# Reading a nanobody interface with a PemK/MazF family toxin

The target is a PemK/MazF family toxin from a type II toxin-antitoxin system of Eubacteriales, and the binder is a 121-residue nanobody.

Target sequence: MVGKVYLSVVEYYDSKTKTTRKKGRPVLVVAGPRNNDYTVLPISTIKRREHLDSDYDIPIETNIRAGLALSEECFIRTHKQTTVHMGALIKQKGDMKNDYPDLYLTALQKMEEFQRHIMDDAL

Starting nanobody: QVQLVESGGGSVQAGGSLRLSCAASGVTDNIIYMGWFRQAPGKQREFVAAILGLSGRTYYADSVKGRFTITRDNAKNTMYLQMDSLKPEDTAVYYCNAMLYAGRFEYPSYWGQGTQVTVSS

Predicted structure:
Amino acid sequence: MVGKVYLSVVEYYDSKTKTTRKKGRPVLVVAGPRNNDYTVLPISTIKRREHLDSDYDIPIETNIRAGLALSEECFIRTHKQTTVHMGALIKQKGDMKNDYPDLYLTALQKMEEFQRHIMDDAL
Amino acid sequence: QVQLVESGGGSVQAGGSLRLSCAASGVTDNIIYMGWFRQAPGKQREFVAAILGLSGRTYYADSVKGRFTITRDNAKNTMYLQMDSLKPEDTAVYYCNAMLYAGRFEYPSYWGQGTQVTVSS
């Protein structure tokens, strides 16, 4: 699972219907398993350009996006790592580590750089 | 200006060893990674090994794990690939590669000229 892009089930609150709903989001798996959980980086379209982080949002080039079955302009959000249960990883969309190693290595470096910022802030 | 110069390629019998070097100039503390790719005739260029610029953590393609070791000497801005237990399928042109961060969504990539590695059975 590590190094692969998965469609992951996420829950969100739908304020129009006032219900909790589920949807699929692409994620890059970067670590695990640990107690049946994986550490992932979100792959997201970012509609509001002021929400882009020029240091930690990594654009996915068009040819790579096609190879990962991703249809819209999207970014690997290396500063927004999160945990998902293994059961939430429902479909493999591609293998970034093996097929796009330069992009994968860049994501790992920026995630590690962000971790250093967290430590600087915490100390 | 960034320049990458490989050396250390050559011919060796199967089971032998070679050590490749990549001297880098014009590179500072903006390295995302330095690494090695290889290309055999009629095949696509493939990843071999990399070392991350910040932590120095190393990554290897599955086909070379346990046989190849990547290191970097930051004082000399030189990267090395120690290749042990060489196999005929390791025969390729080996390229030094560096990816840098140049600001706001810019990740320029630099390549050396390539050095030939030939492994005879």

The site combines a largely helical stretch of the target, from Lys97 to Arg116, with a loop and strand from Leu52 to Pro59. The helical part offers nonpolar surface at Pro101 and Leu105, among the polar or charged Asp102, Thr106, Gln109 and Glu112. The nanobody meets it with framework residues and its binding loops, CDR1, CDR2 and CDR3, with CDR3 also covering the target's loop and strand.

All structures here are modeled, so every effect on binding is a prediction rather than a measurement. Numbering runs sequentially along each chain and follows no antibody scheme. Each variant is compared with its parent, the best design so far.

## 1. Phenylalanine in place of Tyr33

Tyr33, in CDR1, rests against the target's Asp102 and Leu105, and phenylalanine removes only its hydroxyl. The binder bearing this substitution is predicted to stick less well than the parent, which is kept. No reliable pose emerges, so we can only infer that the hydroxyl helps in this setting, perhaps through its nearness to the acidic Asp102.

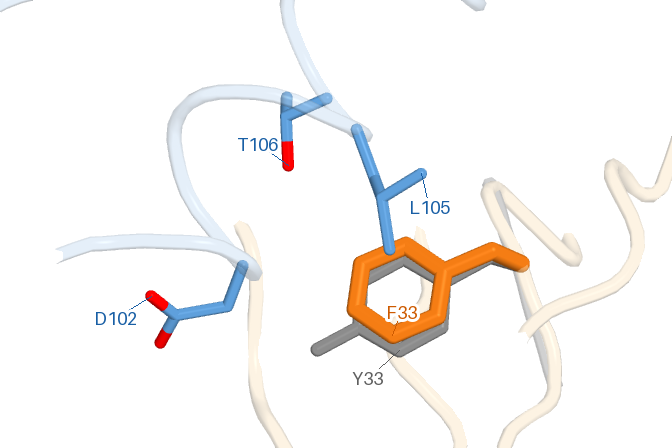
Phenylalanine (orange) in place of binder Tyr33 (gray), with target Asp102, Leu105 and Thr106 (blue). These views use one predicted model apiece and draw its polar contacts as dashes; the description keeps to bonds found in a majority of the models.

## 2. Asparagine in place of Tyr33

Asparagine replaces the same ring, beside target Asp102 and Leu105, with a short amide. With it introduced, predicted affinity falls sharply, and the parent stays. The model cannot place this variant with confidence. A small polar group probably cannot cover Leu105 as a broad ring does.

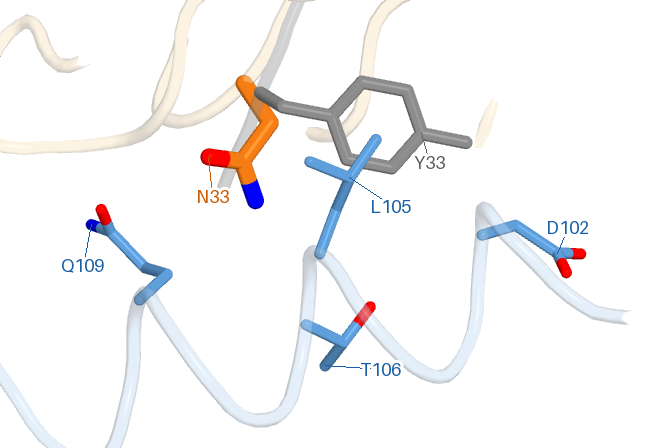
Asparagine in place of binder Tyr33, overlaid on the parent's pose, with target Asp102, Leu105, Thr106 and Gln109.

## 3. Lysine in place of Ser109

The binder's Ser109, in CDR3, has no lasting contact with the target. The computed outcome of lysine here is a large gain in binding, and this variant becomes the parent.

Lys109 forms a salt bridge with target Asp102, and the likely explanation is that lysine has the reach and positive charge that serine lacks. Elsewhere, binder Tyr33 gains a hydrogen bond to Asp102, while binder Tyr59 leaves target Leu108 to lie against Lys97 and hydrogen bond to its backbone.

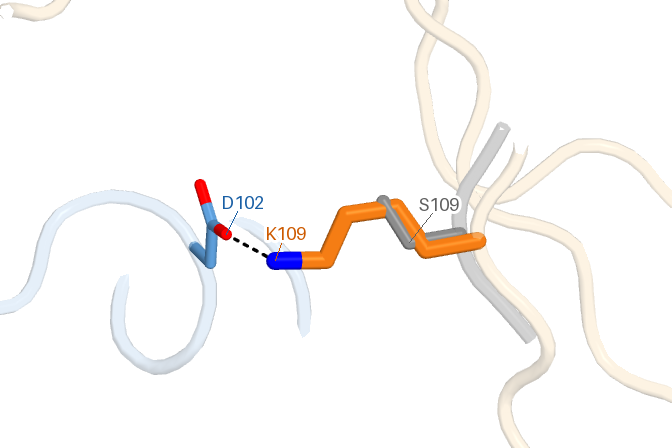
Lysine in place of binder Ser109, with target Asp102.

## 4. Leucine in place of Ile32

Ile32, in CDR1, sits against target Thr106 and Gln109. Leucine is the same size but branches farther from the backbone. The binder bearing it is predicted to stick far worse than the parent, so isoleucine stays. There is no dependable pose to inspect, but the result suggests that shape matters here beyond hydrophobicity alone.

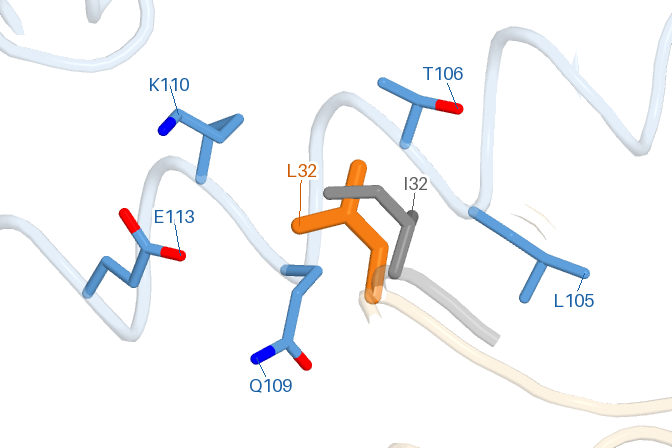
Leucine in place of binder Ile32, with target Leu105, Thr106, Gln109, Lys110 and Glu113.

## 5. Valine in place of Gly53

Gly53, in CDR2, only grazes target Gln109. With valine introduced, modeled affinity drops steeply, and glycine is retained.

Valine makes no more contact than glycine does. The backbones of binder Ile31 and Leu54 lose their hydrogen bonds to Gln109, and that of Leu54 bonds to target Arg116 instead. Glycine probably allows a close approach or a loop shape that a branched residue disturbs.

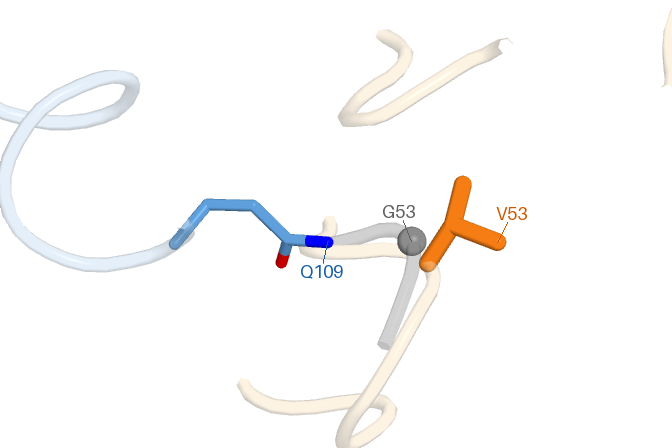
Valine in place of binder Gly53, with target Gln109.

## 6. Valine in place of Tyr33

In the current parent, Tyr33 touches target Asp102 and Leu105 and hydrogen bonds to the former. The predicted outcome of valine is a large loss of binding, so it is set aside. Its pose is uncertain, but valine has neither ring nor hydroxyl, and nonpolar character alone appears insufficient.

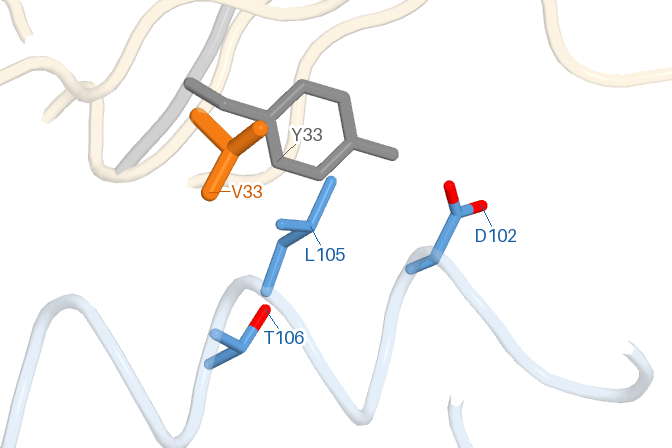
Valine in place of binder Tyr33, with target Asp102, Leu105 and Thr106.

## 7. Proline in place of Leu52

The binder's Leu52, in CDR2, makes a nonpolar contact with target Leu105. The binder bearing proline is expected to stick much less well, and the parent stands. No trustworthy pose is found. Proline is shorter and restricts the backbone, so it may both give up the contact and distort the loop.

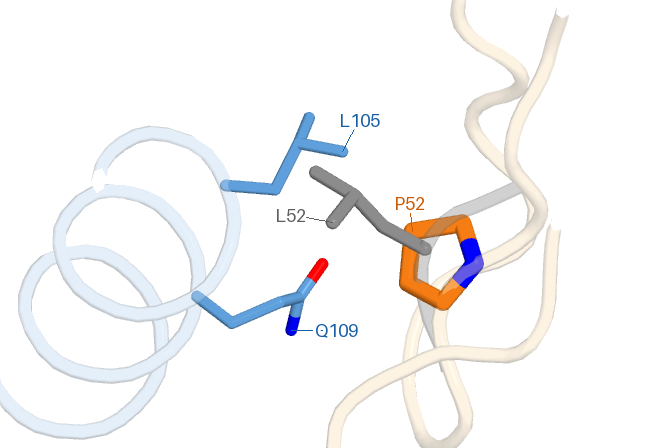
Proline in place of binder Leu52, with target Leu105 and Gln109.

## 8. Phenylalanine in place of Tyr107

Tyr107, in CDR3, leans on target Thr106. With phenylalanine introduced, computed affinity falls a long way, and tyrosine stays. The new ring still meets Thr106 and also touches target Ile58, so the contacts do not explain the loss. The hydroxyl seems to matter despite having no evident partner on the target.

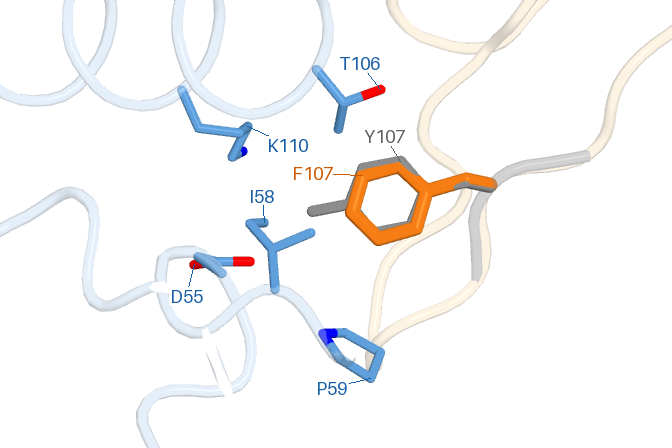
Phenylalanine in place of binder Tyr107, with target Asp55, Ile58, Pro59, Thr106 and Lys110.

## 9. Isoleucine in place of Leu54

The binder's Leu54, in CDR2, lies across target Glu112, Glu113 and Arg116, while its backbone hydrogen bonds to Gln109. The modeled outcome of isoleucine is a large loss of binding, leaving the parent unchanged.

Isoleucine touches Gln109, Glu113 and Arg116, but lacks the backbone bond and the Glu112 contact. Branching next to the main chain may keep the loop from seating against the helix.

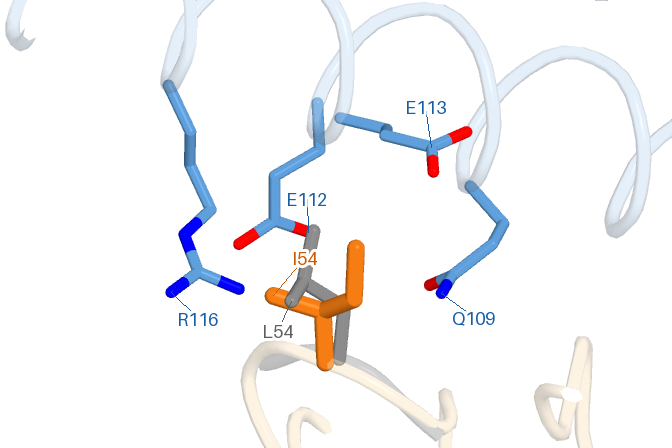
Isoleucine in place of binder Leu54, with target Gln109, Glu112, Glu113 and Arg116.

## 10. Aspartate in place of Tyr101

Tyr101, in CDR3, rests on target Asp55 and hydrogen bonds to it and to the backbone of target Ser54. The binder bearing aspartate is predicted to stick about as well as the parent, which is kept.

Asp101 instead forms a salt bridge with target Lys110, close to the like charge of Glu113. Binder Phe105 also loses its backbone hydrogen bond to target Ser54. The new attraction plausibly offsets the repulsion and the lost contacts.

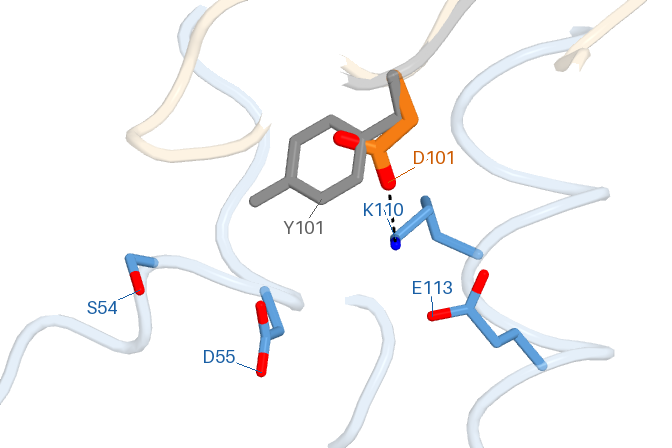
Aspartate in place of binder Tyr101, with target Ser54, Asp55, Lys110 and Glu113.

## 11. Tryptophan in place of Tyr107

Tryptophan puts a larger ring system where binder Tyr107 meets target Thr106. With it introduced, predicted affinity falls sharply, and it is not carried forward. The model settles on no convincing pose. Crowding is possible, but the smaller phenylalanine also fares badly, and what both lack is tyrosine's hydroxyl.

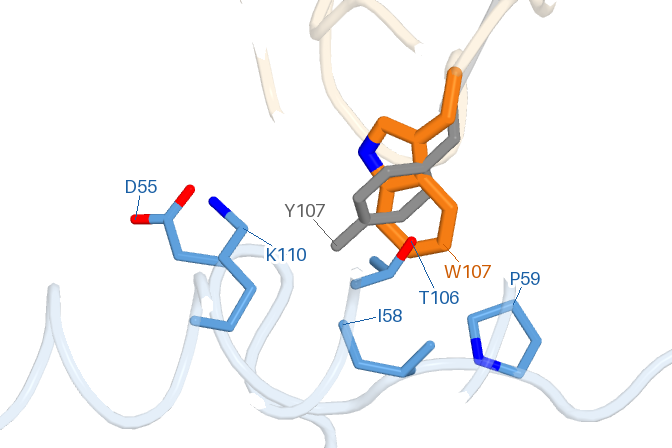
Tryptophan in place of binder Tyr107, with target Asp55, Ile58, Pro59, Thr106 and Lys110.

## 12. Tyrosine in place of Leu52

Tyrosine brings an aromatic ring to the contact between binder Leu52 and target Leu105. The expected outcome is a large loss of binding, so leucine remains. The pose is unresolved. Taken with proline, this suggests a space suited to a flexible, medium-sized nonpolar side chain.

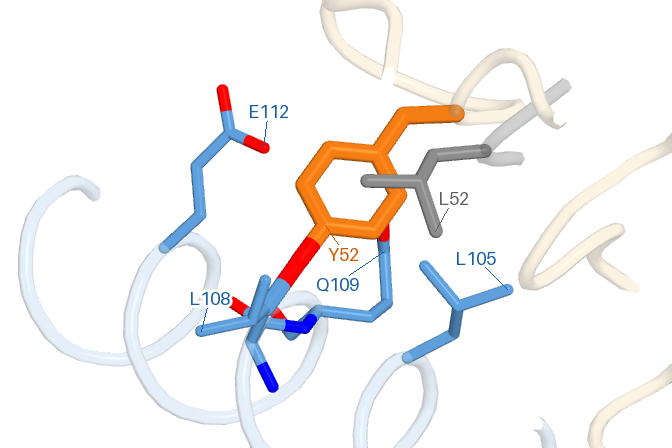
Tyrosine in place of binder Leu52, with target Leu105, Leu108, Gln109 and Glu112.

## 13. Serine in place of Leu54

Binder Leu54 covers target Glu112, Glu113 and Arg116 and bonds through its backbone to Gln109. The binder bearing serine is predicted to stick worse than the parent, which stays.

The serine hydrogen bonds to Gln109 and Arg116, and binder Arg57 gains a salt bridge with Glu112. However, leucine's packing is gone, as are the backbone bonds from binder Ile31 to Gln109 and from binder Phe105 to target Ser54. The new polar contacts, which must compete with water, apparently repay only part of that cost.

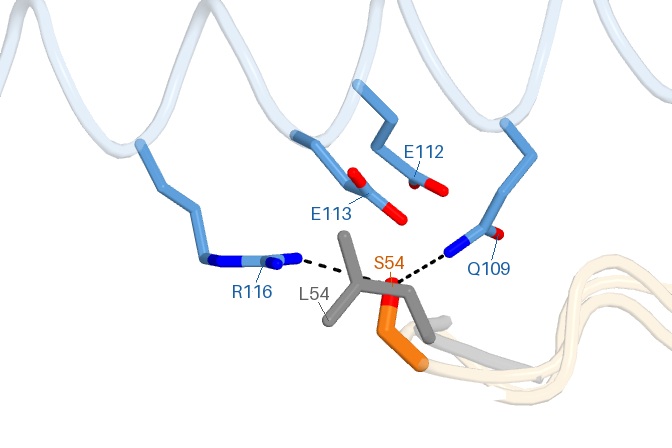
Serine in place of binder Leu54, with target Gln109, Glu112, Glu113 and Arg116.

## 14. Lysine in place of Met99

Met99, in CDR3, lies against target Asp102. With lysine introduced, predicted affinity rises, and this variant, which also carries Lys109, becomes the parent.

Lys99 preserves the contact and adds a salt bridge to Asp102 and a hydrogen bond to target Thr106. Binder Gly53 gains a backbone bond to target Gln109, while binder Phe105 loses its own to target Ser54. Lysine likely suits the position because its long chain stands in for methionine while its tip complements the acid.

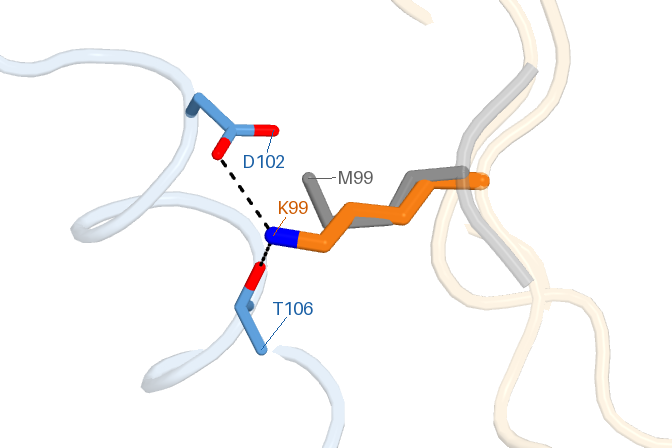
Lysine in place of binder Met99, with target Asp102 and Thr106.

## 15. Glutamine in place of Ser55

The binder's Ser55, in CDR2, hydrogen bonds to target Glu112. The computed outcome of the longer glutamine is a loss of binding, and serine is kept.

Glutamine finds no stable partner. Binder Gly53 and Leu54 lose their backbone bonds to target Gln109, and Leu54 leaves Arg116. Binder Ile32 and Tyr107 now touch target Lys110, and the Phe105 backbone bond returns, but these gains seem too small to make up for a loosened CDR2.

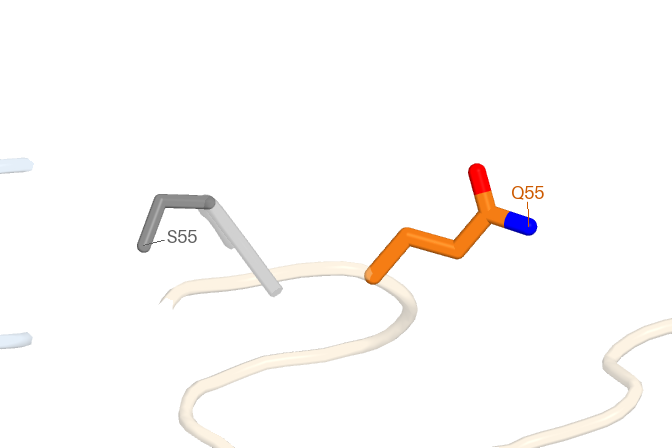
Glutamine in place of binder Ser55, with the parent overlaid on the new pose and no target residue near enough to draw.

## 16. Histidine in place of Tyr33

Histidine is a smaller, more polar ring than binder Tyr33, which bonds to target Asp102 and touches it and Leu105. The binder bearing histidine is predicted to stick less well, so the parent stands.

His33 keeps both neighbors and hydrogen bonds to target Thr106 and to the side chain and backbone of Asp102. Further contacts appear elsewhere, including binder Tyr107 with target Lys110, so the contacts do not account for the loss. Burying a more polar ring may cost more than its bonds return.

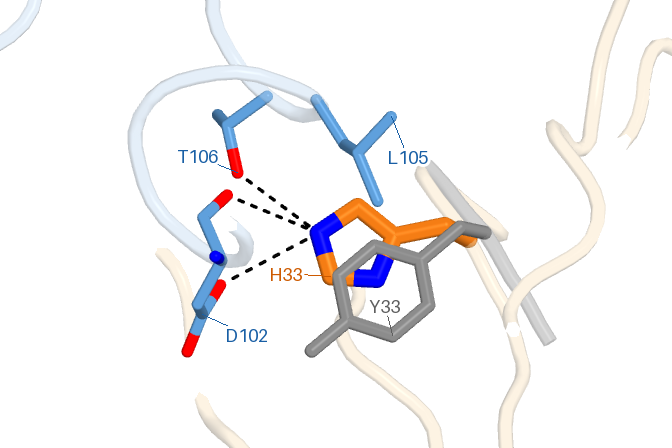
Histidine in place of binder Tyr33, with target Asp102, Leu105 and Thr106.

## 17. Phenylalanine in place of Tyr33, on the current parent

The first substitution recurs in a binder carrying Lys99 and Lys109, where Tyr33 touches target Asp102 and Leu105 and bonds to Asp102. With phenylalanine introduced, predicted affinity holds about steady, and the parent is retained.

The ring keeps its packing without the hydrogen bond. Binder Phe105 regains its backbone bond, and binder Tyr107 leaves target Ile58. With the lysines engaging Asp102, the hydroxyl may matter less than in variant 1, although neither lysine can be singled out.

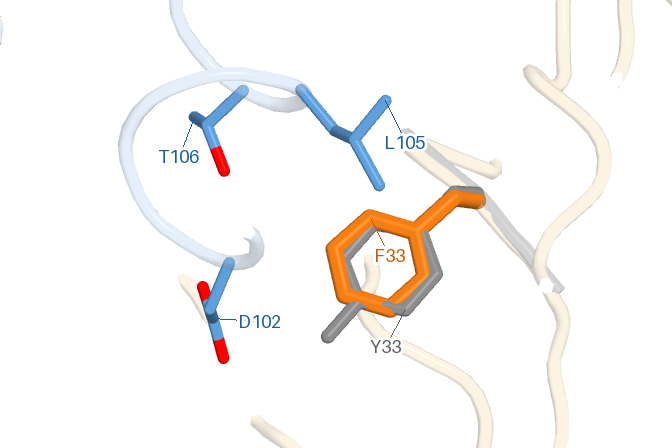
Phenylalanine in place of binder Tyr33, with target Asp102, Leu105 and Thr106.

## 18. Phenylalanine in place of Tyr101

Binder Tyr101 rests on target Asp55 and hydrogen bonds to it and to the Ser54 backbone. The predicted outcome of phenylalanine is no real change in binding, and tyrosine stays.

Phe101 lies against target Asp55 and Lys110 without those bonds, while binder Phe105 recovers its backbone bond to target Ser54. As with aspartate, tyrosine's hydrogen bonds appear replaceable here.

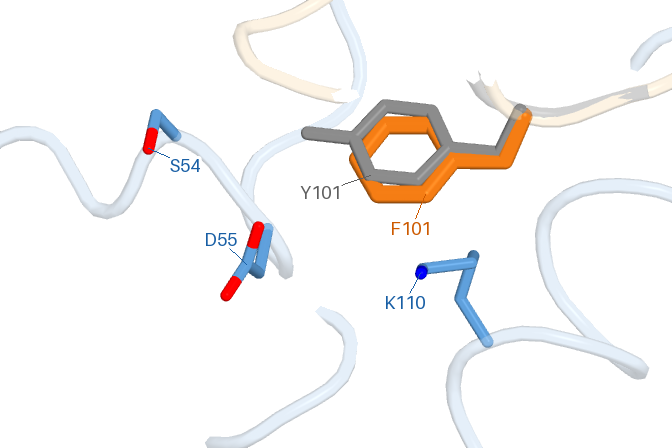
Phenylalanine in place of binder Tyr101, with target Ser54, Asp55 and Lys110.

## What this target wants from a binder

The best design is variant 14, with lysine in place of both Met99 and Ser109. It is predicted to bind far better than the starting nanobody, and its interface is modeled with confidence.

Final nanobody: QVQLVESGGGSVQAGGSLRLSCAASGVTDNIIYMGWFRQAPGKQREFVAAILGLSGRTYYADSVKGRFTITRDNAKNTMYLQMDSLKPEDTAVYYCNAKLYAGRFEYPKYWGQGTQVTVSS

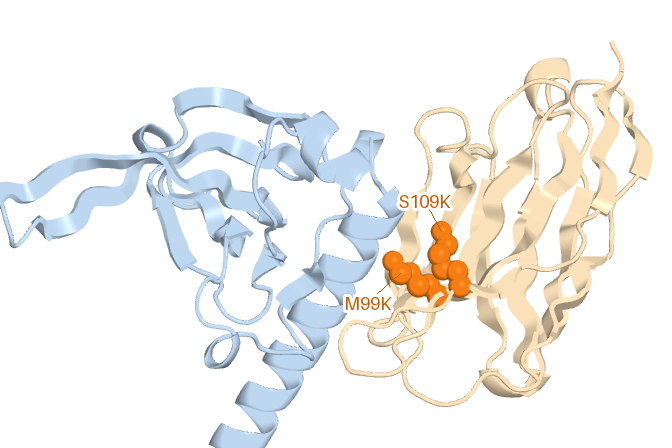
The whole final complex, with the target pale blue, the binder pale orange, and binder Lys99 and Lys109 as orange spheres.

The predictions favor long, positively charged side chains at binder positions 99 and 109, both reaching target Asp102. Beside them, position 33 favors a six-membered aromatic ring over target Leu105: tyrosine, or equally phenylalanine once both lysines are present.

Along the helix, they favor binder Ile32, Leu52, Gly53 and Leu54 for fit, and the short Ser55 for its bond to target Glu112. Backbone hydrogen bonds to target Gln109 appear worth preserving. In CDR3, position 107 favors tyrosine over the other rings tried, whereas position 101 accepts tyrosine, phenylalanine or aspartate. Binder Phe47, Tyr59 and Phe105 also carry the interface, though no variant tests them.

The predictions argue against small or more polar side chains at position 33, altered branching at 32 or 54, proline or a bulky ring at 52, added bulk at 53 or 55, and trading the packing of Leu54 for polar contacts.